The site on this putative pterin-4-alpha-carbinolamine dehydratase from Alphaproteobacteria poses a problem of mixed chemistry. A helical surface of phenylalanines and other nonpolar residues lies beside strands and loops where aromatic side chains mingle with polar ones. A binder has to cover the nonpolar surface while giving any polar groups it buries a substitute for water. All structures and binding effects described here are predicted by computation, and none has been measured.

Target sequence: MHKLKENELLALTQDCPRWKIDPDGKSIRADLSFADFKAAFAFMVAVAAEADRLDHHPEWFNVYNRVQIRLTTHDADAVTDRDQALARFIEQAALSSGVSPATSPA

Starting minibinder, 79 residues: SWLEKLKRFLRKLEKLPPEEKQKFVEENRELLKEIMREYFAGRGVTEEEIDKQIDGIIEVAPFAEPFLLYLRFQIKSNQ

The predicted pose of the binder on its target:
Amino acid sequence: MHKLKENELLALTQDCPRWKIDPDGKSIRADLSFADFKAAFAFMVAVAAEADRLDHHPEWFNVYNRVQIRLTTHDADAVTDRDQALARFIEQAALSSGVSPATSPA
Amino acid sequence: SWLEKLKRFLRKLEKLPPEEKQKFVEENRELLKEIMREYFAGRGVTEEEIDKQIDGIIEVAPFAEPFLLYLRFQIKSNQ
Repeated sequence: MHKLKENELLALTQDCPRWKIDPDGKSIRADLSFADFKAAFAFMVAVAAEADRLDHHPEWFNVYNRVQIRLTTHDADAVTDRDQALARFIEQAALSSGVSPATSPA
Repeated sequence: SWLEKLKRFLRKLEKLPPEEKQKFVEENRELLKEIMREYFAGRGVTEEEIDKQIDGIIEVAPFAEPFLLYLRFQIKSNQ
């Protein structure tokens, strides 16, 4: 387990633009929107399976078509390579389920 | 608590054949609304949004393995 350095965190958010670094630098968050519950459900099932495989789980909140996710490694009180791996999977799984663009017009 | 109610609901659902799961979810709509109101309390979620979520849940209930994984994960992500 490896705590990400600042440059590694920035590179992650550049590679995966839906992820934002929290102000304290200890977690990352994504706020994802899908077309409907069925798309969000397919995404969440895919993430749940990978989280179980990695033995590393996000904090999340789902309302209908929206999924809000927080990644951190509690034991490290930081973002680690375990969070990085899951964040990259989540970015790809979201694209596969038709997630809205990283910046949604209001 | 909503979490204890959801765990009990899941245990009952797991025992049912896949073809009976959708009917069970439909028959328990009001319990699911109660659970969701507690889960969403203070988050600005409307009754309409809760109804939409339940409609979606009923639609996916026949996909037994993925649906159970979804419910277990909701429990796990909130403990």

The binder meets the target through its second, third and fourth helices and a connecting loop. Each mutant is made from, and compared with, the template, meaning the best design up to that point.

## Isoleucine at position 53

The mutation p.Gln53Ile is predicted to be deleterious. In the template, binder Gln53 rests against target Phe37 and hydrogen bonds to target Asn62 and the backbone of Tyr64. Isoleucine offers nonpolar surface, but its side chain can form neither bond, which is a likely reason for the loss. The mutant has no reliable placement on the target and is set aside.

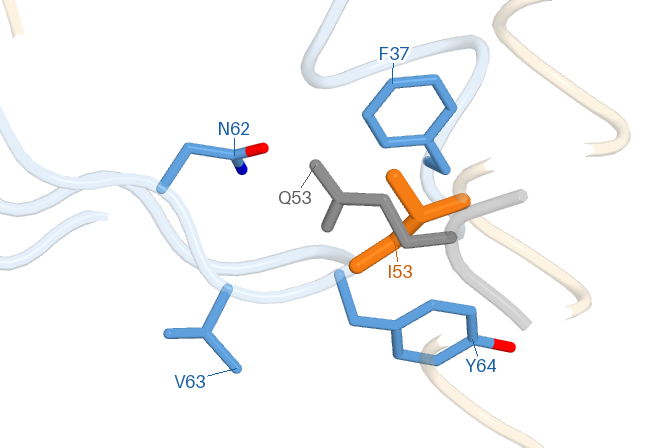
The p.Gln53Ile mutation, with the old side chain in gray, the new one in orange, and target Phe37, Asn62, Val63 and Tyr64 in blue. In every panel, a dashed line is a polar contact in that particular model; the text follows the consensus of the predictions, so the two can differ.

## Isoleucine at position 56

With p.Gly56Ile, the modelled interaction gets weaker. Binder Gly56, in the third helix, only grazes target Phe37. A branched side chain here may crowd that ring and hold the helix away, although the mutant's binding geometry is too uncertain to confirm a clash. Glycine stays.

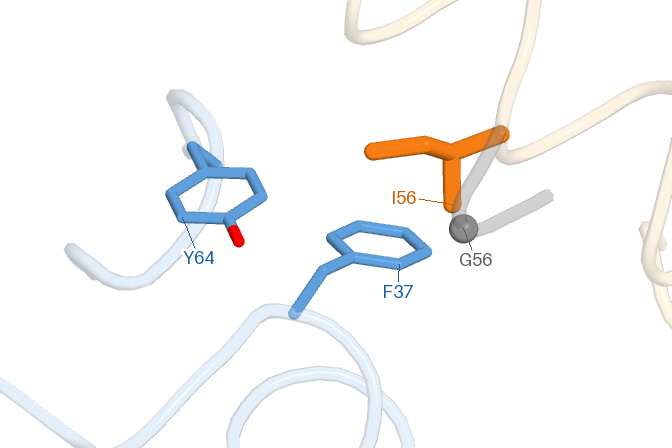
The p.Gly56Ile mutation beside target Phe37 and Tyr64.

## Positions 43 and 59

The double mutant p.Arg43Ala + p.Glu59Leu underperforms in silico. Binder Arg43 reaches from a loop to lie against target Phe61, while binder Glu59 makes marginal contact with target Lys38. Alanine removes most of the long arginine side chain, and leucine removes a negative charge near a lysine. Either could matter, and no dependable model of the complex emerges to separate them.

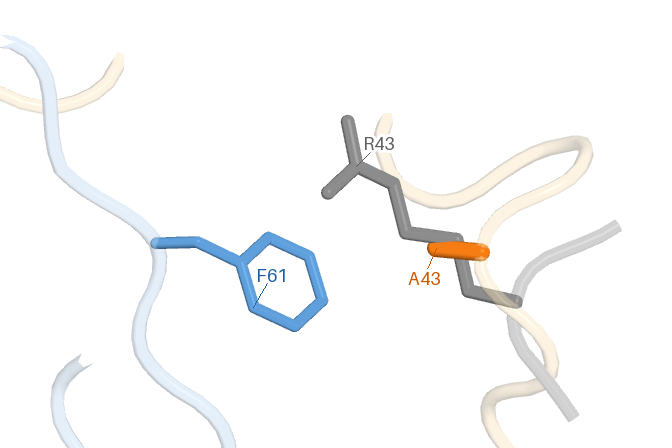
The p.Arg43Ala mutation with target Phe61.

## Positions 73 and 77

Combining p.Phe73Asp + p.Ser77Gly weakens the modelled interaction. Binder Phe73, on the fourth helix, nestles among target Ala48, Ala51, His57, Pro58 and Trp60, and binder Ser77 brushes the last two. The mutant cannot be placed with confidence. Plausibly, aspartate is costly to strip of water in this largely nonpolar hollow, and glycine may also loosen the end of the helix.

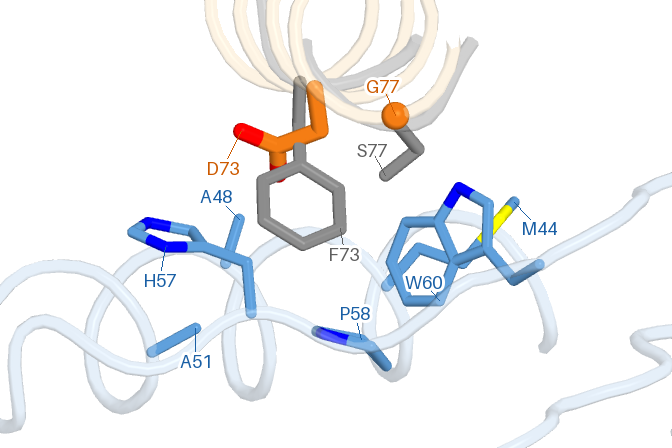
The p.Phe73Asp + p.Ser77Gly mutant laid onto the template's pose, with target Met44, Ala48, Ala51, His57, Pro58 and Trp60.

## Tryptophan at position 56

The p.Gly56Trp mutant underperforms the template in silico. An indole could in principle stack on target Phe37, which the binder's glycine hardly reaches, but the prediction settles on no convincing arrangement. Together with the isoleucine result, this suggests that there is little room for bulk at position 56, whether aliphatic or aromatic.

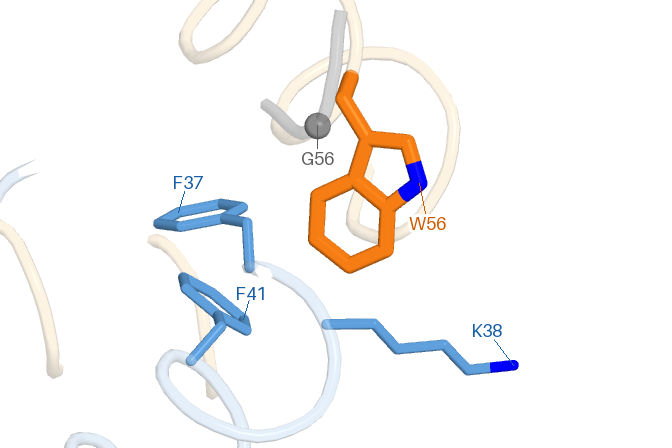
The p.Gly56Trp mutation near target Phe37, Lys38 and Phe41.

## Histidine at position 78

The mutation p.Asn78His is predicted to be neutral. Binder Asn78, next to the C terminus, has no persistent contact with the target, and histidine manages only a glancing one with target Trp60. The position seems too peripheral for this exchange to matter, and the starting design remains the template.

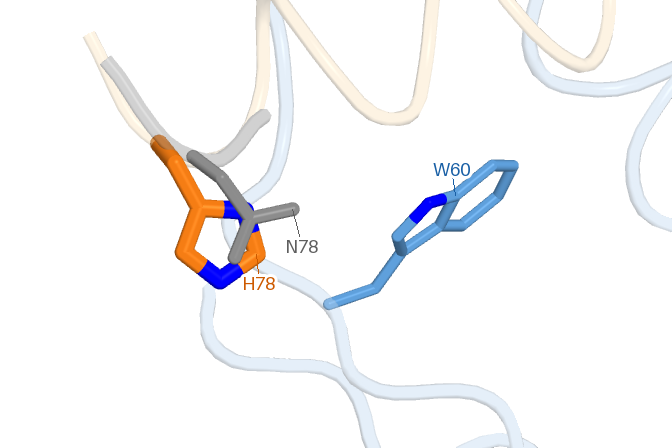
The p.Asn78His mutation with target Trp60.

## Asparagine at position 53

With p.Gln53Asn, the modelled interaction is essentially unchanged. The shorter amide keeps the contact with target Phe37 and the hydrogen bond to the backbone of target Tyr64, and it now packs against Tyr64 too. It gives up the bond to target Asn62, while binder Phe73 loses touch with target Pro58. Set against the isoleucine result, this suggests that the backbone bond is the more important of the two. The mutation is not carried forward.

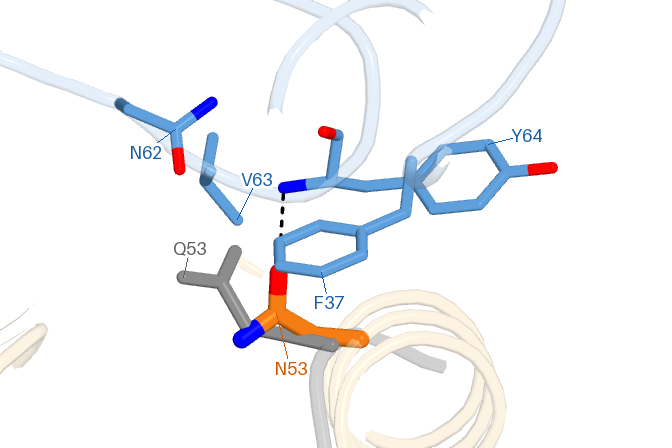
The p.Gln53Asn mutation among target Phe37, Asn62, Val63 and Tyr64.

## Tyrosine at position 63

The p.Phe63Tyr mutant outperforms the template in silico. Binder Phe63, at the end of the third helix, makes no lasting target contact, whereas tyrosine lightly touches target Lys38 and Phe41. A ring tipped with a hydroxyl may suit this border between charged and aromatic surface, though such faint contacts explain the gain only in part. Tyr63 enters the template.

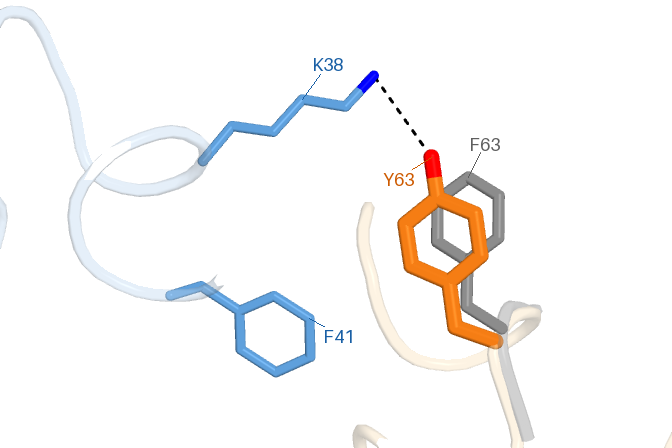
The p.Phe63Tyr mutation beside target Lys38 and Phe41.

## Positions 43 and 69

The pair p.Arg43Lys + p.Leu69Asn is predicted to be strongly deleterious. In the template, binder Leu69 covers target Ala48 and Ala49, and binder Arg43 leans on target Phe61. The mutant yields no trustworthy complex. Lysine preserves the charge and much of the reach of arginine, while asparagine offers a polar amide to methyl groups that cannot hydrogen bond. That makes position 69 the likelier cause, but neither mutation is tested alone.

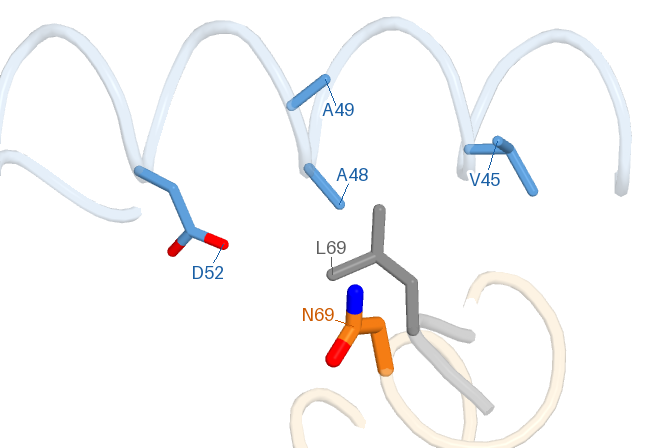
The p.Leu69Asn mutation with target Val45, Ala48, Ala49 and Asp52.

## Aspartate at position 66

Introducing p.Pro66Asp makes the modelled interaction weaker. Like the proline it replaces early in the fourth helix, aspartate sits against target Phe41 and Val45. Elsewhere, binder Ser77 gains a contact with target Glu59, and binder Phe73 loses one with target Pro58. Since the immediate partners are the same, the penalty probably comes from pressing a carboxylate onto nonpolar surface, perhaps along with the loss of proline's rigidity.

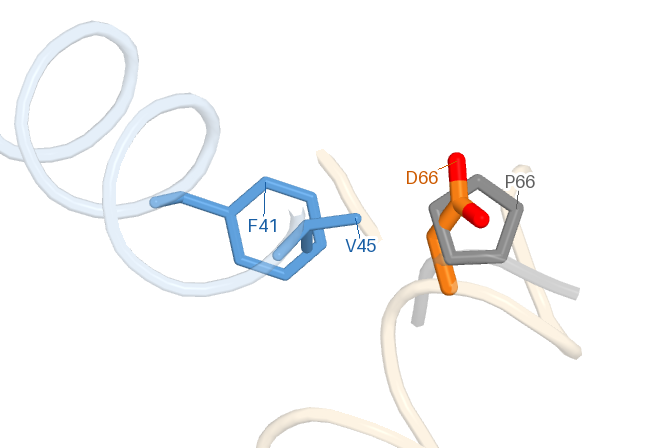
The p.Pro66Asp mutation against target Phe41 and Val45.

## Positions 52 and 76

The mutant p.Lys52Val + p.Lys76Phe underperforms in silico. Binder Lys52 lies along target Tyr64, and binder Lys76 both touches and hydrogen bonds to target His57, with target Asp52 nearby. Valine has less reach than lysine, and phenylalanine supplies neither a hydrogen bond donor nor a positive charge. Both losses are plausible causes, but how the mutant would sit is unresolved.

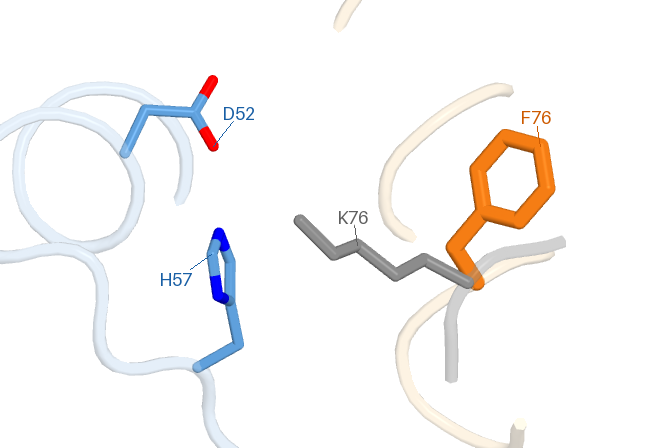
The p.Lys76Phe mutation near target Asp52 and His57.

## Positions 56 and 74

With p.Gly56Leu + p.Gln74Glu, the modelled interaction gets much weaker. In the template, binder Gly56 skims target Phe37, and binder Gln74 skims target Met44 and Trp60. No reliable contacts can be read for the mutant. Leucine fits the pattern of poorly tolerated bulk at position 56, and a new charge beside methionine and tryptophan may add a separate cost.

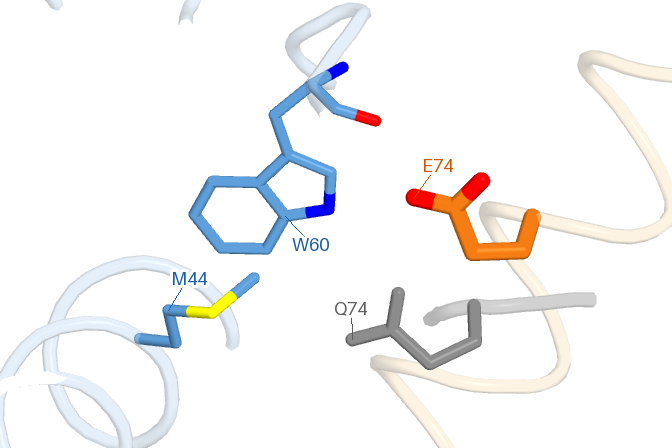
The p.Gln74Glu mutation with target Met44 and Trp60.

## Positions 52 and 70

Together, p.Lys52Tyr + p.Tyr70Trp are predicted to be deleterious. Binder Tyr70 serves both chemistries of the site, packing against target Phe37, Phe41 and Met44 while hydrogen bonding to target Asn62. Tryptophan is wider and lacks the hydroxyl, so it may fit poorly. Replacing binder Lys52 beside target Tyr64 could also contribute, and the mutant's uncertain placement leaves the question open.

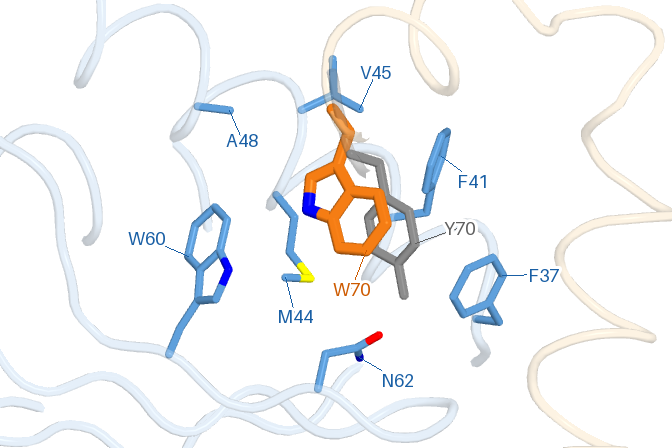
The p.Tyr70Trp mutation among target Phe37, Phe41, Met44, Val45, Ala48, Trp60 and Asn62.

## Positions 67 and 73

The combination p.Phe67Met + p.Phe73Leu underperforms in silico. Binder Met67 packs against target Phe41, which the template's Phe67 only grazes. Binder Leu73, however, keeps target Ala48 and Trp60 while losing Ala51, His57 and Pro58. Contacts also lapse between binder Val60 and target Phe37, and between binder Leu69 and target Ala49. The likeliest reading is that leucine underfills the hollow, although methionine may share in the disturbance.

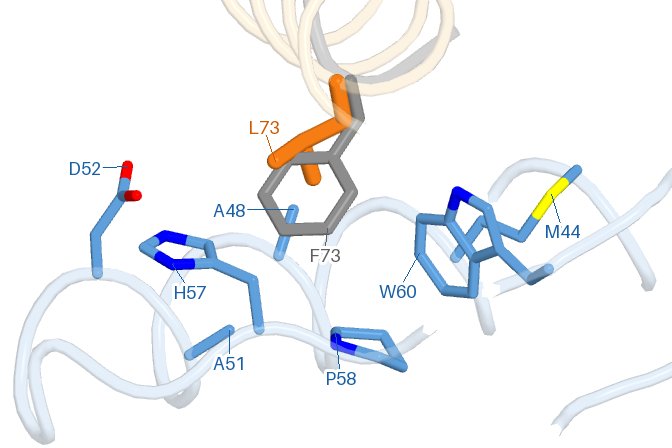
The p.Phe73Leu mutation with target Met44, Ala48, Ala51, Asp52, His57, Pro58 and Trp60.

## Positions 43 and 73

For p.Arg43Glu + p.Phe73Glu, the modelled interaction gets weaker. Carboxylates replace both the binder arginine that lies on target Phe61 and the ring that spans the hollow between target Ala48 and Trp60, and no well-defined complex results. The outcome agrees with the other replacements of Phe73, though each comes with a second mutation.

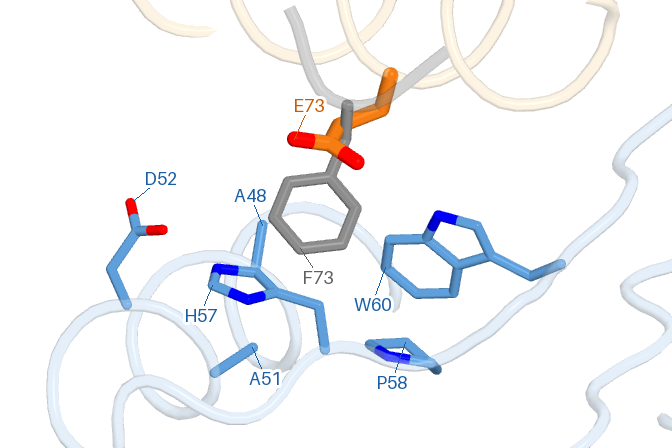
The p.Phe73Glu mutation near target Ala48, Ala51, Asp52, His57, Pro58 and Trp60.

## Positions 53 and 64

The mutant p.Gln53His + p.Ala64Gly outperforms the template in silico by a wide margin. Binder His53 retains glutamine's contacts with target Phe37 and Val63 and its hydrogen bond to the backbone of target Tyr64. It loses the bond to target Asn62 but packs against both Asn62 and Tyr64. Elsewhere, binder Arg43 gains a hydrogen bond to target Gln68, and binder Tyr63 settles onto target Phe41.

The imidazole appears to suit this spot by combining a flat packing face with hydrogen bonding. Binder residue 64 has no steady target contact before or after, yet glycine could let its loop adjust the neighboring helices, so the credit belongs to the pair. Both are carried forward.

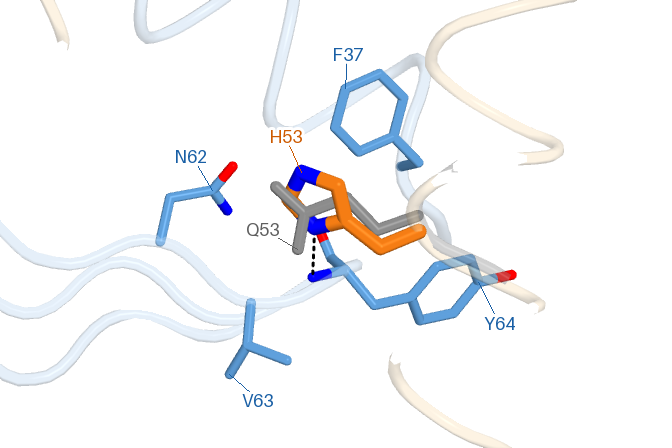
The p.Gln53His mutation among target Phe37, Asn62, Val63 and Tyr64.

## Positions 39 and 49

The pair p.Tyr39Gln + p.Glu49Leu is predicted to be beneficial. In the second helix, binder Gln39 gives up the contact that tyrosine makes with target Phe61. In the third, binder Leu49 packs against target Val63 and Tyr64, where glutamate scarcely reaches Val63. The added nonpolar contact plausibly outweighs the lost one, although the two effects are not separated. Both mutations join the template.

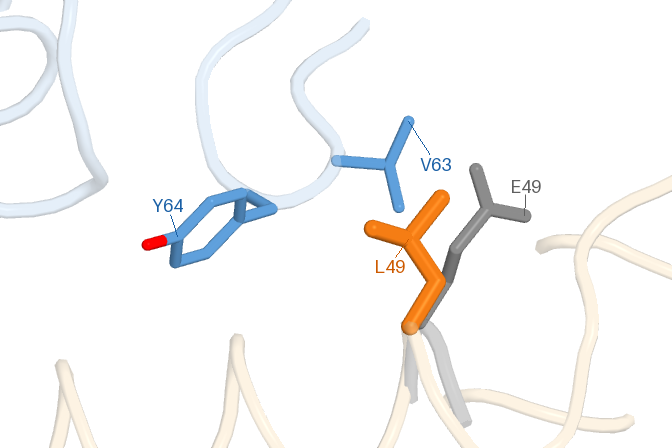
The p.Glu49Leu mutation beside target Val63 and Tyr64.

## Positions 49 and 76

With p.Leu49Phe + p.Lys76Met, the modelled interaction gets weaker. Binder Phe49 keeps target Tyr64 but loses Val63. Binder Met76 still touches target His57 but cannot make lysine's salt bridge to target Asp52, and binder Leu69 slips off target Ala49. Poorer packing and the missing ion pair may both contribute, and neither mutation is kept.

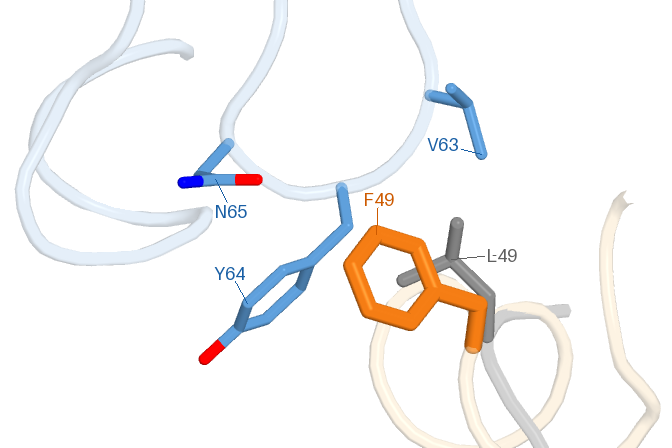
The p.Leu49Phe mutation with target Val63, Tyr64 and Asn65.

## The resulting design

The best design is p.Tyr39Gln + p.Glu49Leu + p.Gln53His + p.Phe63Tyr + p.Ala64Gly. It far outperforms the starting design in silico, and its interface is predicted with confidence.

Final sequence: SWLEKLKRFLRKLEKLPPEEKQKFVEENRELLKEIMREQFAGRGVTEELIDKHIDGIIEVAPYGEPFLLYLRFQIKSNQ

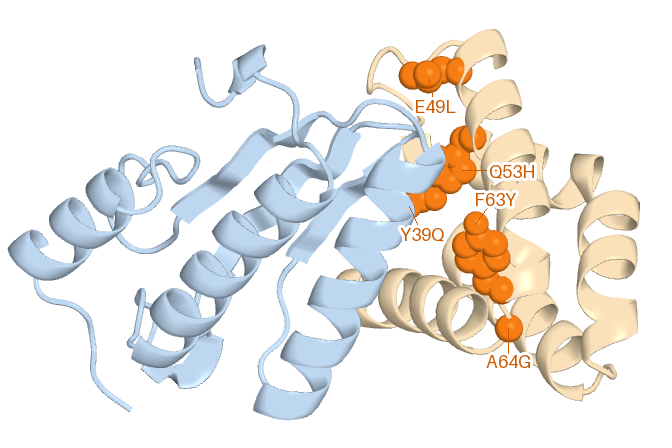
The whole final complex, with the target in pale blue, the binder in pale orange and the side chains that differ from the start as orange spheres.

## What the target asks of a binder

The predictions favor a closely fitted nonpolar center. Binder Ile57, Val60, Pro66, Phe67 and Leu69 cover the target's helical face from Phe37 to Ala49. Binder Tyr70 joins that packing while bonding to target Asn62, and binder Phe73 fills the hollow beside target Trp60. Both rings look worth keeping, though the evidence for each comes from double mutants.

Along the target's strand and loop from Phe61 to Tyr64, the models use binder Phe40, Arg43, Val45 and Lys52, with leucine favored at position 49. Position 53 appears to need a side chain that can hydrogen bond to the backbone of target Tyr64, and histidine, paired with glycine at binder position 64, does best.

At the rim, the predictions favor matched polar partners. In the final model, binder Glu59 forms a salt bridge and Tyr63 a hydrogen bond with target Lys38, binder Gln74 bonds to target Trp60, and binder Lys76 pairs with target Asp52. The predictions disfavor bulk at binder position 56 and aspartate at 66. With less certainty about the individual cause, they also disfavor a polar residue at 69, a larger ring at 70, a smaller or acidic residue at 73, and loss of the positive charge at 76.